Substitutions in a minibinder against UPF0434 protein EPN29_01445

Target, the bacterial UPF0434 protein EPN29_01445 or possibly one domain of it: MKVGPVLLVEDYDAEVISEELLEVLACPKCHTKVEFKEPDRLRCPQCKVVYPIVDGIPVMLIEAAKPE

Starting binder, 87 residues: MKIIKKILKLGLKLYKILKKLAKKYPEHEEDIEFQLKYAFEIGKKKVKKEVKDEKEAKKMINLLNKNYSIMIKEIKEEVKKLKKKRQ

Co-folded model of the target and the binder:
Amino acid sequence: MKVGPVLLVEDYDAEVISEELLEVLACPKCHTKVEFKEPDRLRCPQCKVVYPIVDGIPVMLIEAAKPE
Amino acid sequence: MKIIKKILKLGLKLYKILKKLAKKYPEHEEDIEFQLKYAFEIGKKKVKKEVKDEKEAKKMINLLNKNYSIMIKEIKEEVKKLKKKRQ
């Protein structure tokens, strides 16, 4: 049985937030855990907004939130 | 002491990211400081849950609090410096 994806997070062109770092990141609006989505976004599933990752920096600012 | 080492390494990694964010967006200091606080609170909860010896857990929590205080002070000083420049 083949185990899941090996190319998704670590293998694409841009630096990405590690899974361990995701465990300590929170949405600045509602304070719930965010998820990594798309090649360069962090998503708050509760607020249904995304925050950009710019030059490897997660821009977790209320004003940077965009609707998904 | 392996759990505390992991928590502090992650805290340092996050601190470096947040310091870069503070340099770019000093007007958003509150959101930046929240992220650091959140991370250290998670770290302290992990210590309380996983470290059985109360004396050891307290020592680890004190160490986390000290590191957090140093990091938040450094972020505040960086933001203060940048706000003076904008004045």

The site on the target was largely nonpolar and spanned two stretches. One ran from Ser18 to His31 and included Leu21, Val24, Leu25, Ala26 and Pro28. The other ran from Asp55 to Glu63, with a loop presenting Ile57, Pro58, Val59, Met60 and Leu61. The binder covered them with its first two helices and the connecting loop. All structures were predicted, and every verdict on binding came from computed interfaces rather than measurement.

Each variant was compared with the parent sequence, meaning the best design up to that point. All substitutions were in the binder.

1. K48R was predicted to be harmless. Neither lysine nor arginine at this helix 2 position made steady contact with the target, and the exchange preserved the positive charge. The parent sequence was kept.

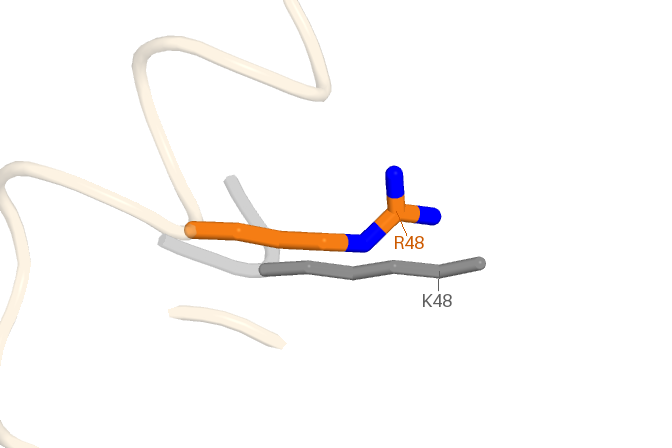
K48R, with no target residue near enough to draw; close-ups show the old side chain in gray, the new one in orange and target residues in blue. In every panel, a dashed line is a polar contact in that particular model; a bond that most other predictions lack is treated as absent in the text.

2. E54K left the binder about as likely to bind, by the model. It reversed a charge in helix 3, but neither side chain engaged the target, which probably explained the indifference. It was not carried forward.

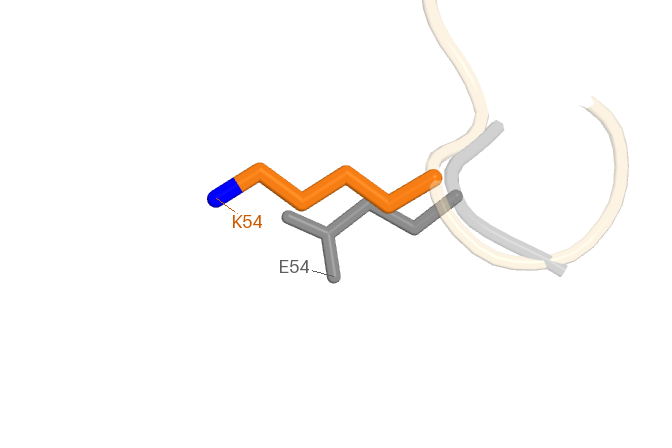
E54K, with no target residue close enough to be drawn.

3. K20Y and K24L together made no appreciable difference to predicted binding. In helix 1, Tyr20 rested on the target's Ile57 as Lys20 had, suggesting that a ring and lysine's hydrocarbon stem served about equally. Binder Lys24 had only grazed the target's Asp55, and leucine found no steady partner. Neither substitution was kept.

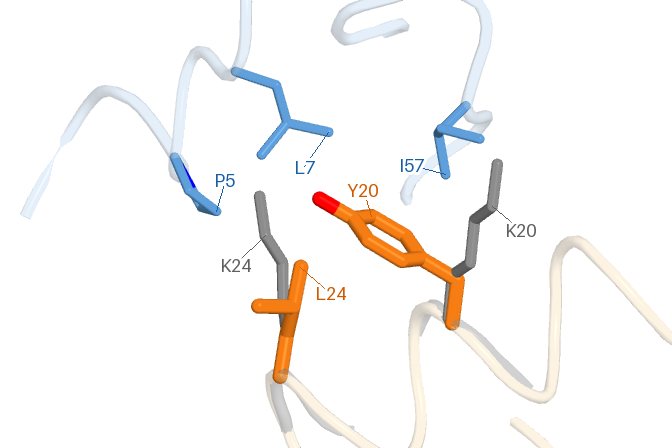
K20Y and K24L with target Pro5, Leu7 and Ile57, the old binder laid onto the new pose.

4. Y25I, Y38F and A39L were predicted to be very harmful as a set, and the variant could not be placed reliably on the target. In the parent sequence, loop residue Tyr25 lay against target Leu61. In helix 2, Tyr38 covered target Val24, Leu25 and Ala26, while Ala39 met Val24. Leucine may have crowded the space that alanine filled, but the loss of the ring at 25 or the hydroxyl at 38 could also have mattered. All three were discarded.

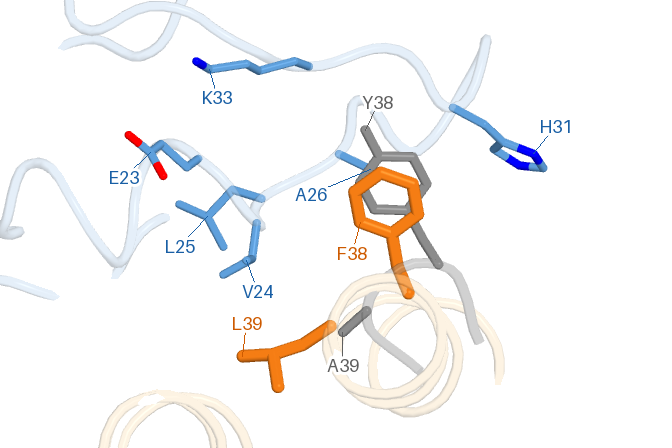
Y38F and A39L near target Val24, Leu25, Ala26 and His31.

5. With L14M and Y38H, the binder was more likely to bind, by the model. In helix 1, Leu14 had touched target Leu21, whereas Met14 reached Val24 and Leu25. His38 kept the tyrosine's contacts with target Val24 and Ala26 but gave up Leu25, and binder Ile17 gained a contact with Leu21. Flexible methionine may have filled room left by the smaller ring, though the two effects were not separated. This variant became the parent sequence.

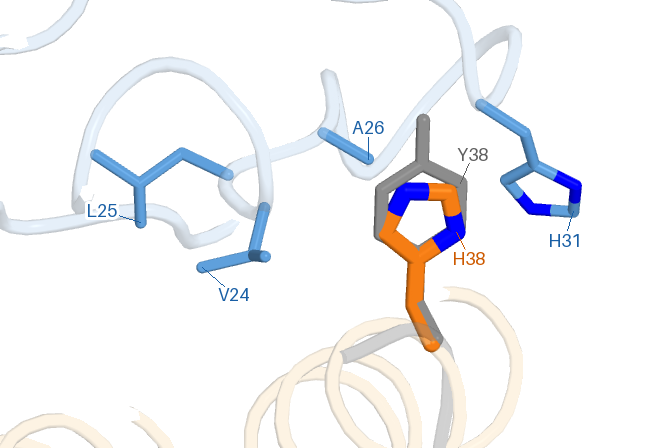
Y38H with target Val24, Leu25, Ala26 and His31, the old binder laid onto the new pose.

6. K16Y with F34V made the binder far less likely to bind, by the model, and no dependable complex emerged. Lys16 in helix 1 had only brushed the target's Val6, but Phe34 in helix 2 had spread across target Ala26, Pro28 and His31. Valine is too short to cover such a surface, making F34V the likelier cause, although it was not tested alone. The pair was dropped.

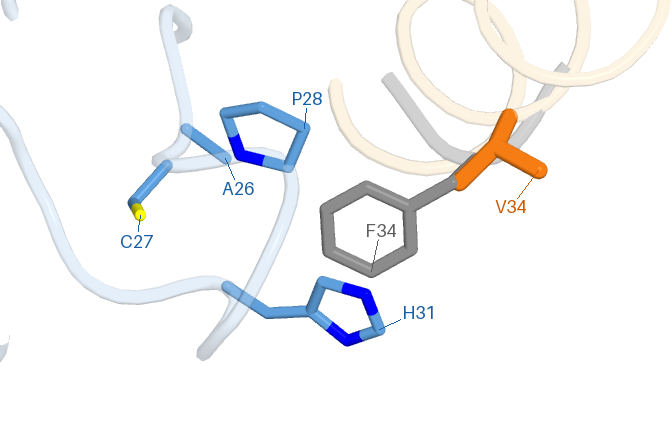
F34V beside target Ala26, Cys27, Pro28 and His31.

7. The combination of L10F, Q35K and I70A was predicted to be severely harmful, leaving the binder's position uncertain. Leu10 in helix 1 had sat against target Glu20, Leu21 and Val24. Gln35 in helix 2 had touched target Met60 and hydrogen-bonded to the backbone of Ala26. Lysine would put a charge in that largely nonpolar setting, and phenylalanine might have been too bulky at 10. Ile70 in helix 3 had no steady target contact, but shortening it could have loosened the binder's fold. No single cause was established, and the parent sequence stood.

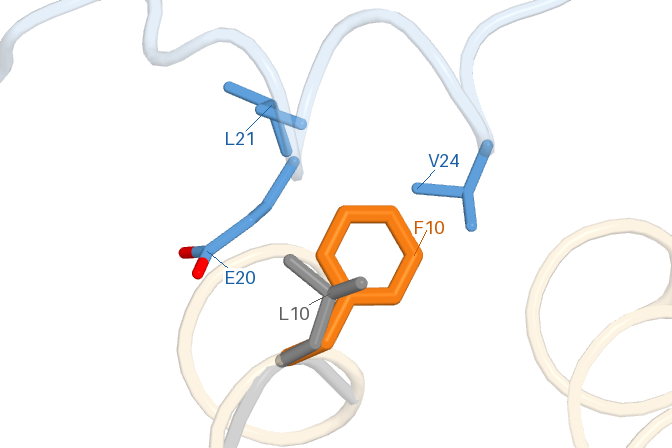
L10F with target Glu20, Leu21 and Val24, the variant laid onto the earlier design's pose.

8. H28N was predicted to be helpful. In the binder's loop, His28 had pressed against target Leu61 and Glu63 and hydrogen-bonded to the latter. Asparagine kept the Leu61 contact and the hydrogen bond without otherwise leaning on Glu63. The compact amide perhaps supplied a donor with less crowding. The substitution was carried into the parent sequence.

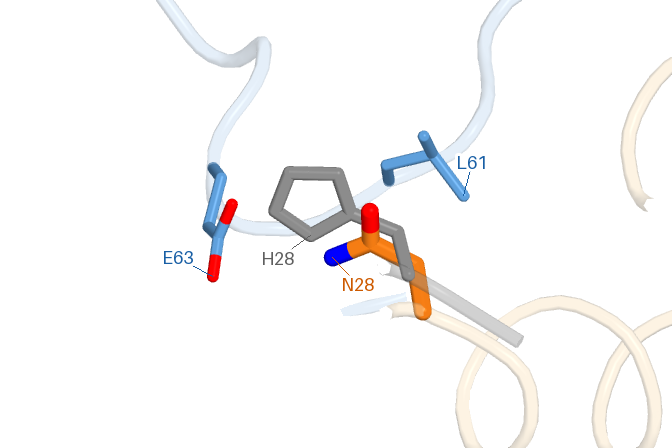
H28N beside target Leu61 and Glu63.

9. N28H, H38R and I42V yielded a variant much less likely to bind, by the model, with no trustworthy placement. The first undid the previous gain. The others altered helix 2, where His38 had met target Val24 and Ala26, and Ile42 had met Val24. Because His28 had supported a complex before, suspicion fell on these two, especially the long, charged arginine facing a nonpolar patch. None was retained.

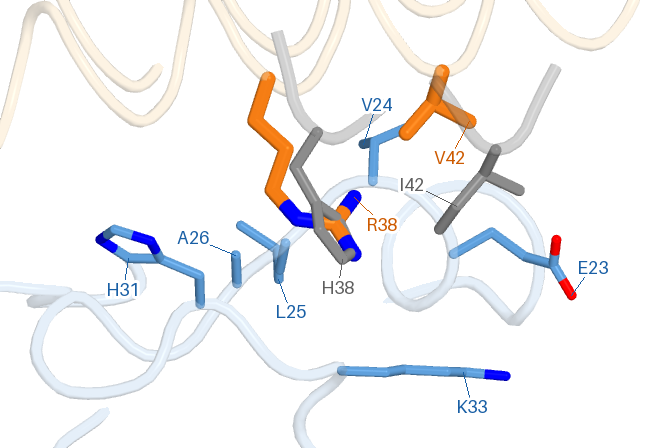
H38R and I42V near target Glu23, Val24, Leu25 and Ala26.

10. On its own, N28Y was predicted to be strongly harmful. Tyrosine still touched target Leu61 and hydrogen-bonded to Glu63, and it also packed against Glu63 as histidine had. Elsewhere, binder Phe34 lost contact with the target's Pro28, so the large ring may have shifted the neighboring helix. Predictions at this position followed size, with asparagine ahead of histidine and tyrosine far behind asparagine. Asn28 stayed.

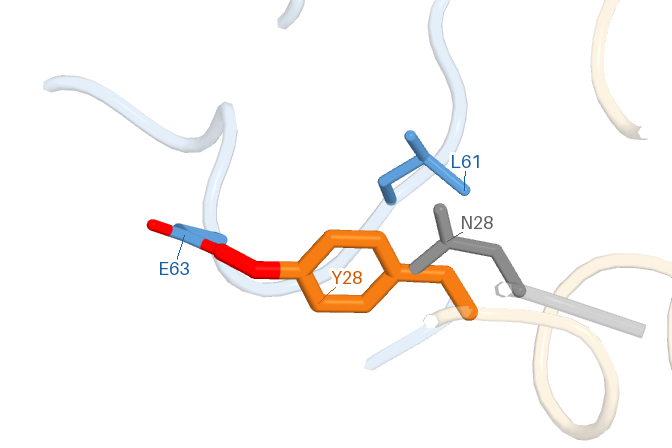
N28Y beside target Leu61 and Glu63.

11. L12F and I42W proved harmless in the prediction. Position 12 in helix 1 had no steady target contact with either residue. Trp42 kept the isoleucine's contact with target Val24 and extended to Glu23. The extra contact brought no evident gain, suggesting an open edge with room for bulk. The parent sequence was unchanged.

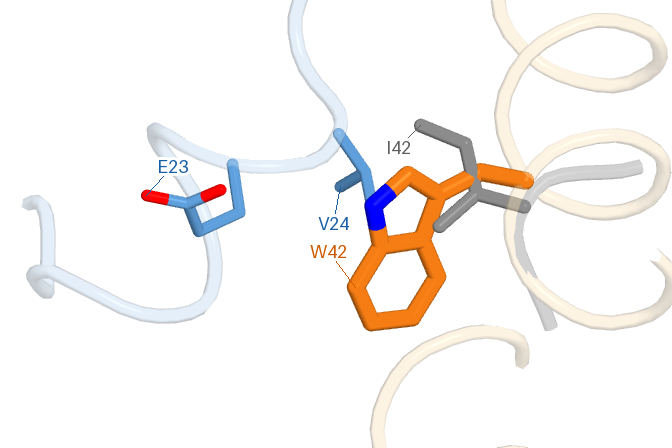
I42W beside target Glu23 and Val24.

12. By the model, a variant carrying I42V, I72L and E77K was about as likely to bind as the parent sequence. Valine still reached target Val24, and the two helix 3 positions stayed clear of the target. A salt bridge that binder Lys24 made with target Asp55 in the parent sequence disappeared at no apparent cost. Tolerance of Val42 here pointed further toward Arg38 as the problem in variant 9. These substitutions were not adopted.

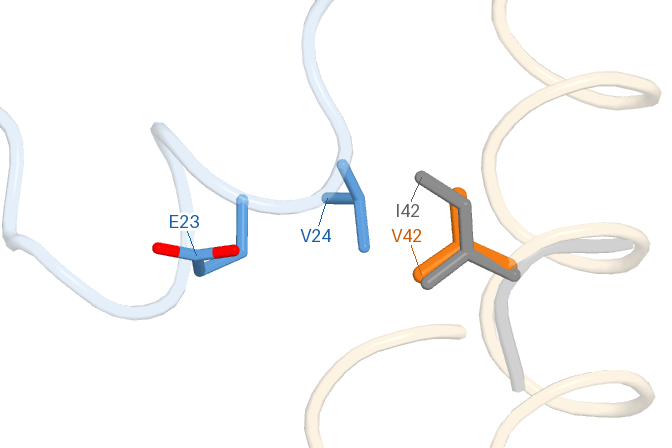
I42V beside target Glu23 and Val24.

13. L10T, E29Q and K58R were predicted to be neutral together. The shorter Thr10 kept contact with target Glu20 and Val24 but no longer reached Leu21, so a full-sized hydrophobic residue seemed unnecessary there. Positions 29 in helix 2 and 58 in helix 3 had no steady target partners before or after. The bridge from binder Lys24 to target Asp55 was again absent. The parent sequence remained in place.

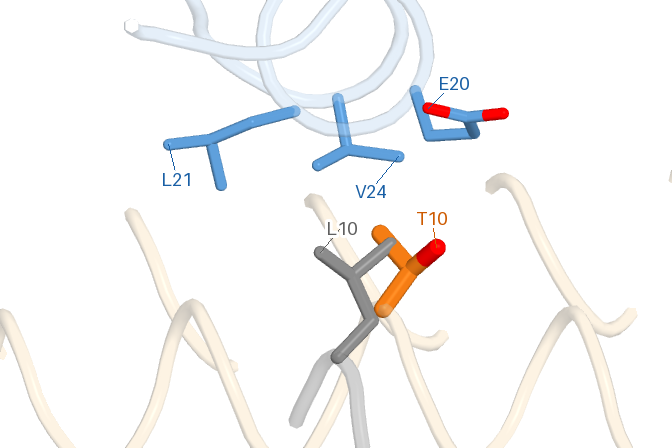
L10T with target Glu20, Leu21 and Val24.

14. Combining N28Y, H38R and I42V was predicted to be very harmful, and the model found no convincing arrangement of the complex. The substitutions replaced the binder's amide beside target Leu61 and Glu63, and two side chains resting on target Val24. Tyr28 had been damaging alone, so this variant could not independently implicate Arg38. The set was discarded.

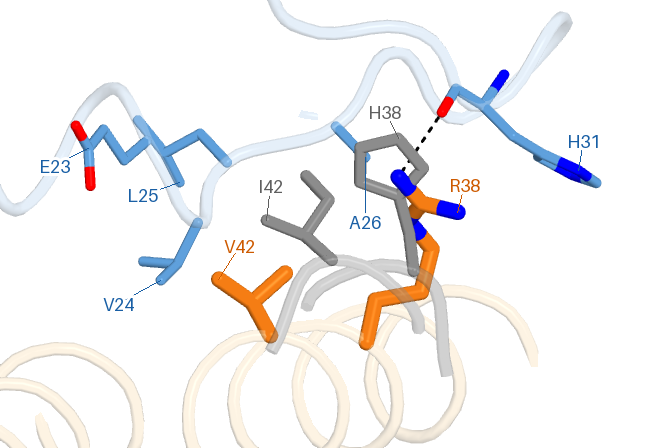
H38R and I42V with target Glu23, Val24, Leu25, Ala26 and His31.

15. L10T, Y25H and K81R made the binder more likely to bind, by the model. Thr10 touched only target Val24, where leucine had also met Glu20 and Leu21. In the loop, His25 kept target Leu61 but gave up the Val59 contact that Tyr25 had in the parent sequence. Position 81 in helix 3 remained off the interface. Since L10T had been part of a neutral variant, the smaller ring at 25 was a plausible contributor, but it was not isolated, and the contacts did not explain the gain. All three entered the parent sequence.

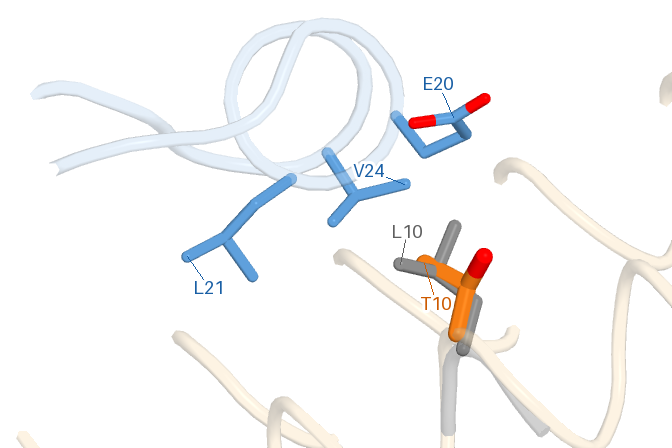
L10T beside target Glu20, Leu21 and Val24.

16. The single substitution A39E was predicted to be harmful. Glutamate, like alanine, lay against target Val24 from helix 2. It probably paid a penalty for holding a larger, charged group against a nonpolar side chain that could not replace its bonds to water. Ala39 was retained.

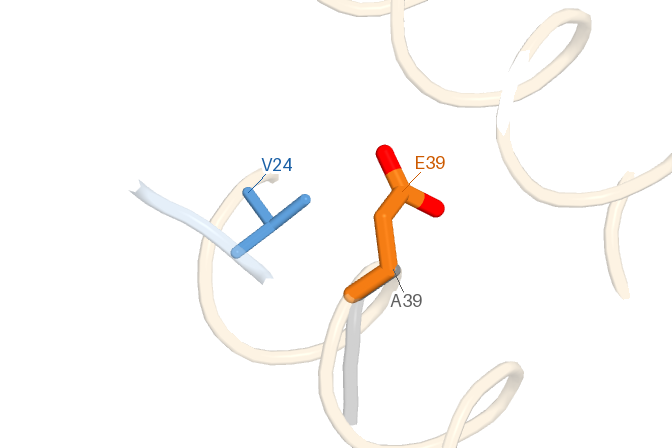
A39E with target Val24, the old binder laid onto the new pose.

17. K13Q, I42V and K45E amounted to a harmless change, by the model. Gln13 in helix 1 skimmed target Ser18 as lysine had, and Val42 again maintained the contact with target Val24. The charge reversal at 45 in helix 2 involved no steady target contact. The variant was not taken forward.

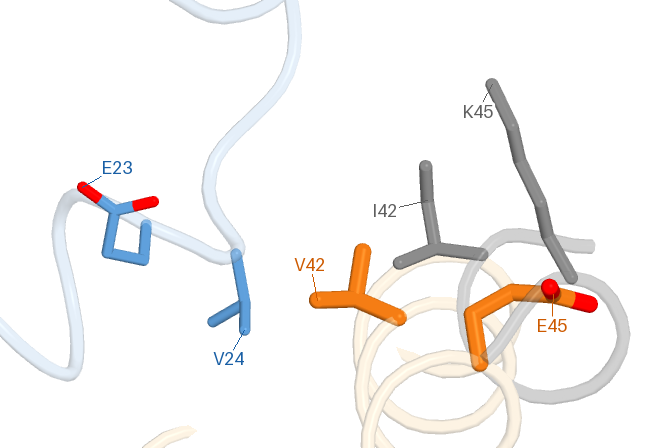
I42V and K45E with target Glu23 and Val24.

18. K13Q and K45E, this time with Ile42 intact, also left predicted binding essentially unchanged. Gln13 lightly touched target Ser18 and Leu21, while Glu45 had no steady partner. Comparison with variant 17 suggested that isoleucine and valine were interchangeable at 42. The parent sequence was kept.

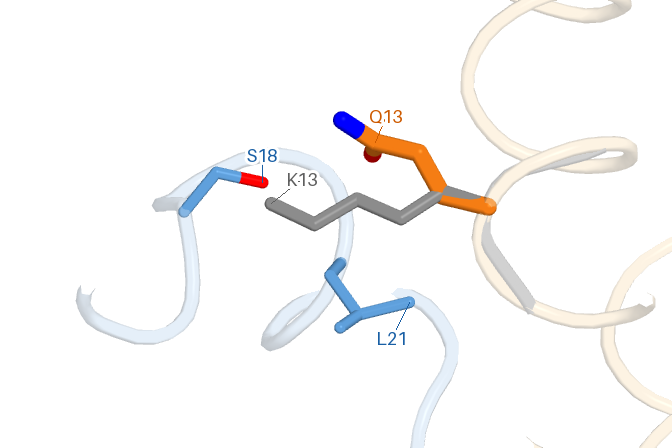
K13Q with target Ser18 and Leu21, the old binder laid onto the new pose.

The best design overall was variant 15, which carried L10T, L14M, Y25H, H28N, Y38H and K81R. It had a confidently modelled interface and was far more likely to bind than the starting design, by the model.

Final sequence: MKIIKKILKTGLKMYKILKKLAKKHPENEEDIEFQLKHAFEIGKKKVKKEVKDEKEAKKMINLLNKNYSIMIKEIKEEVKRLKKKRQ

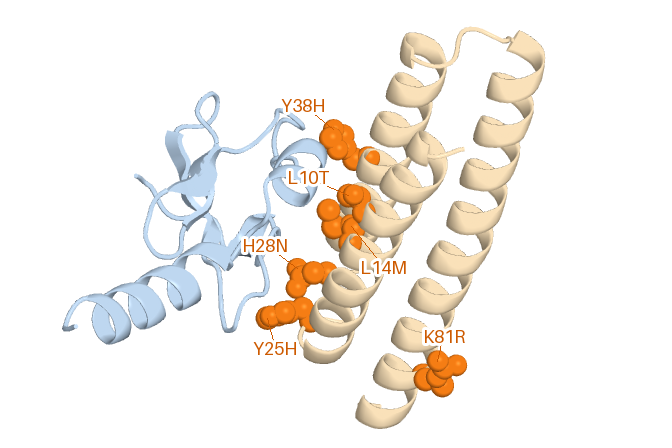
The final complex, with the target in pale blue, the binder in pale orange and side chains that differ from the start as orange spheres.

The predictions favored nonpolar coverage of both target stretches. Binder Met14 covered target Leu21, Val24 and Leu25, while binder Ile17, Lys20 and Leu21 lined the loop from Ile57 to Leu61. In helix 2, the favored design kept an aromatic Phe34 over target Ala26, Pro28 and His31. Binder Asp31 and Gln35 supplied hydrogen bonds to the target backbone at Ile62 and Ala26, respectively. The individual contributions of these residues were not isolated.

Elsewhere, the predictions favored modest size. The clearest case was a small amide at binder position 28, beside target Leu61, although its hydrogen bond to Glu63 was not seen in the final model. Alanine was preferred to glutamate at 39, against target Val24. Histidines at 25 and 38 and threonine at 10 arrived in helpful combinations. Position 42 accepted nonpolar residues from valine to tryptophan, and charge reversals away from the interface mattered little.

The predictions argued most directly against tyrosine at 28 and glutamate at 39. On the weaker evidence of combined substitutions, they also disfavored shrinking Phe34, replacing Gln35 with lysine, placing arginine at 38, and adding bulk at 10 or 39.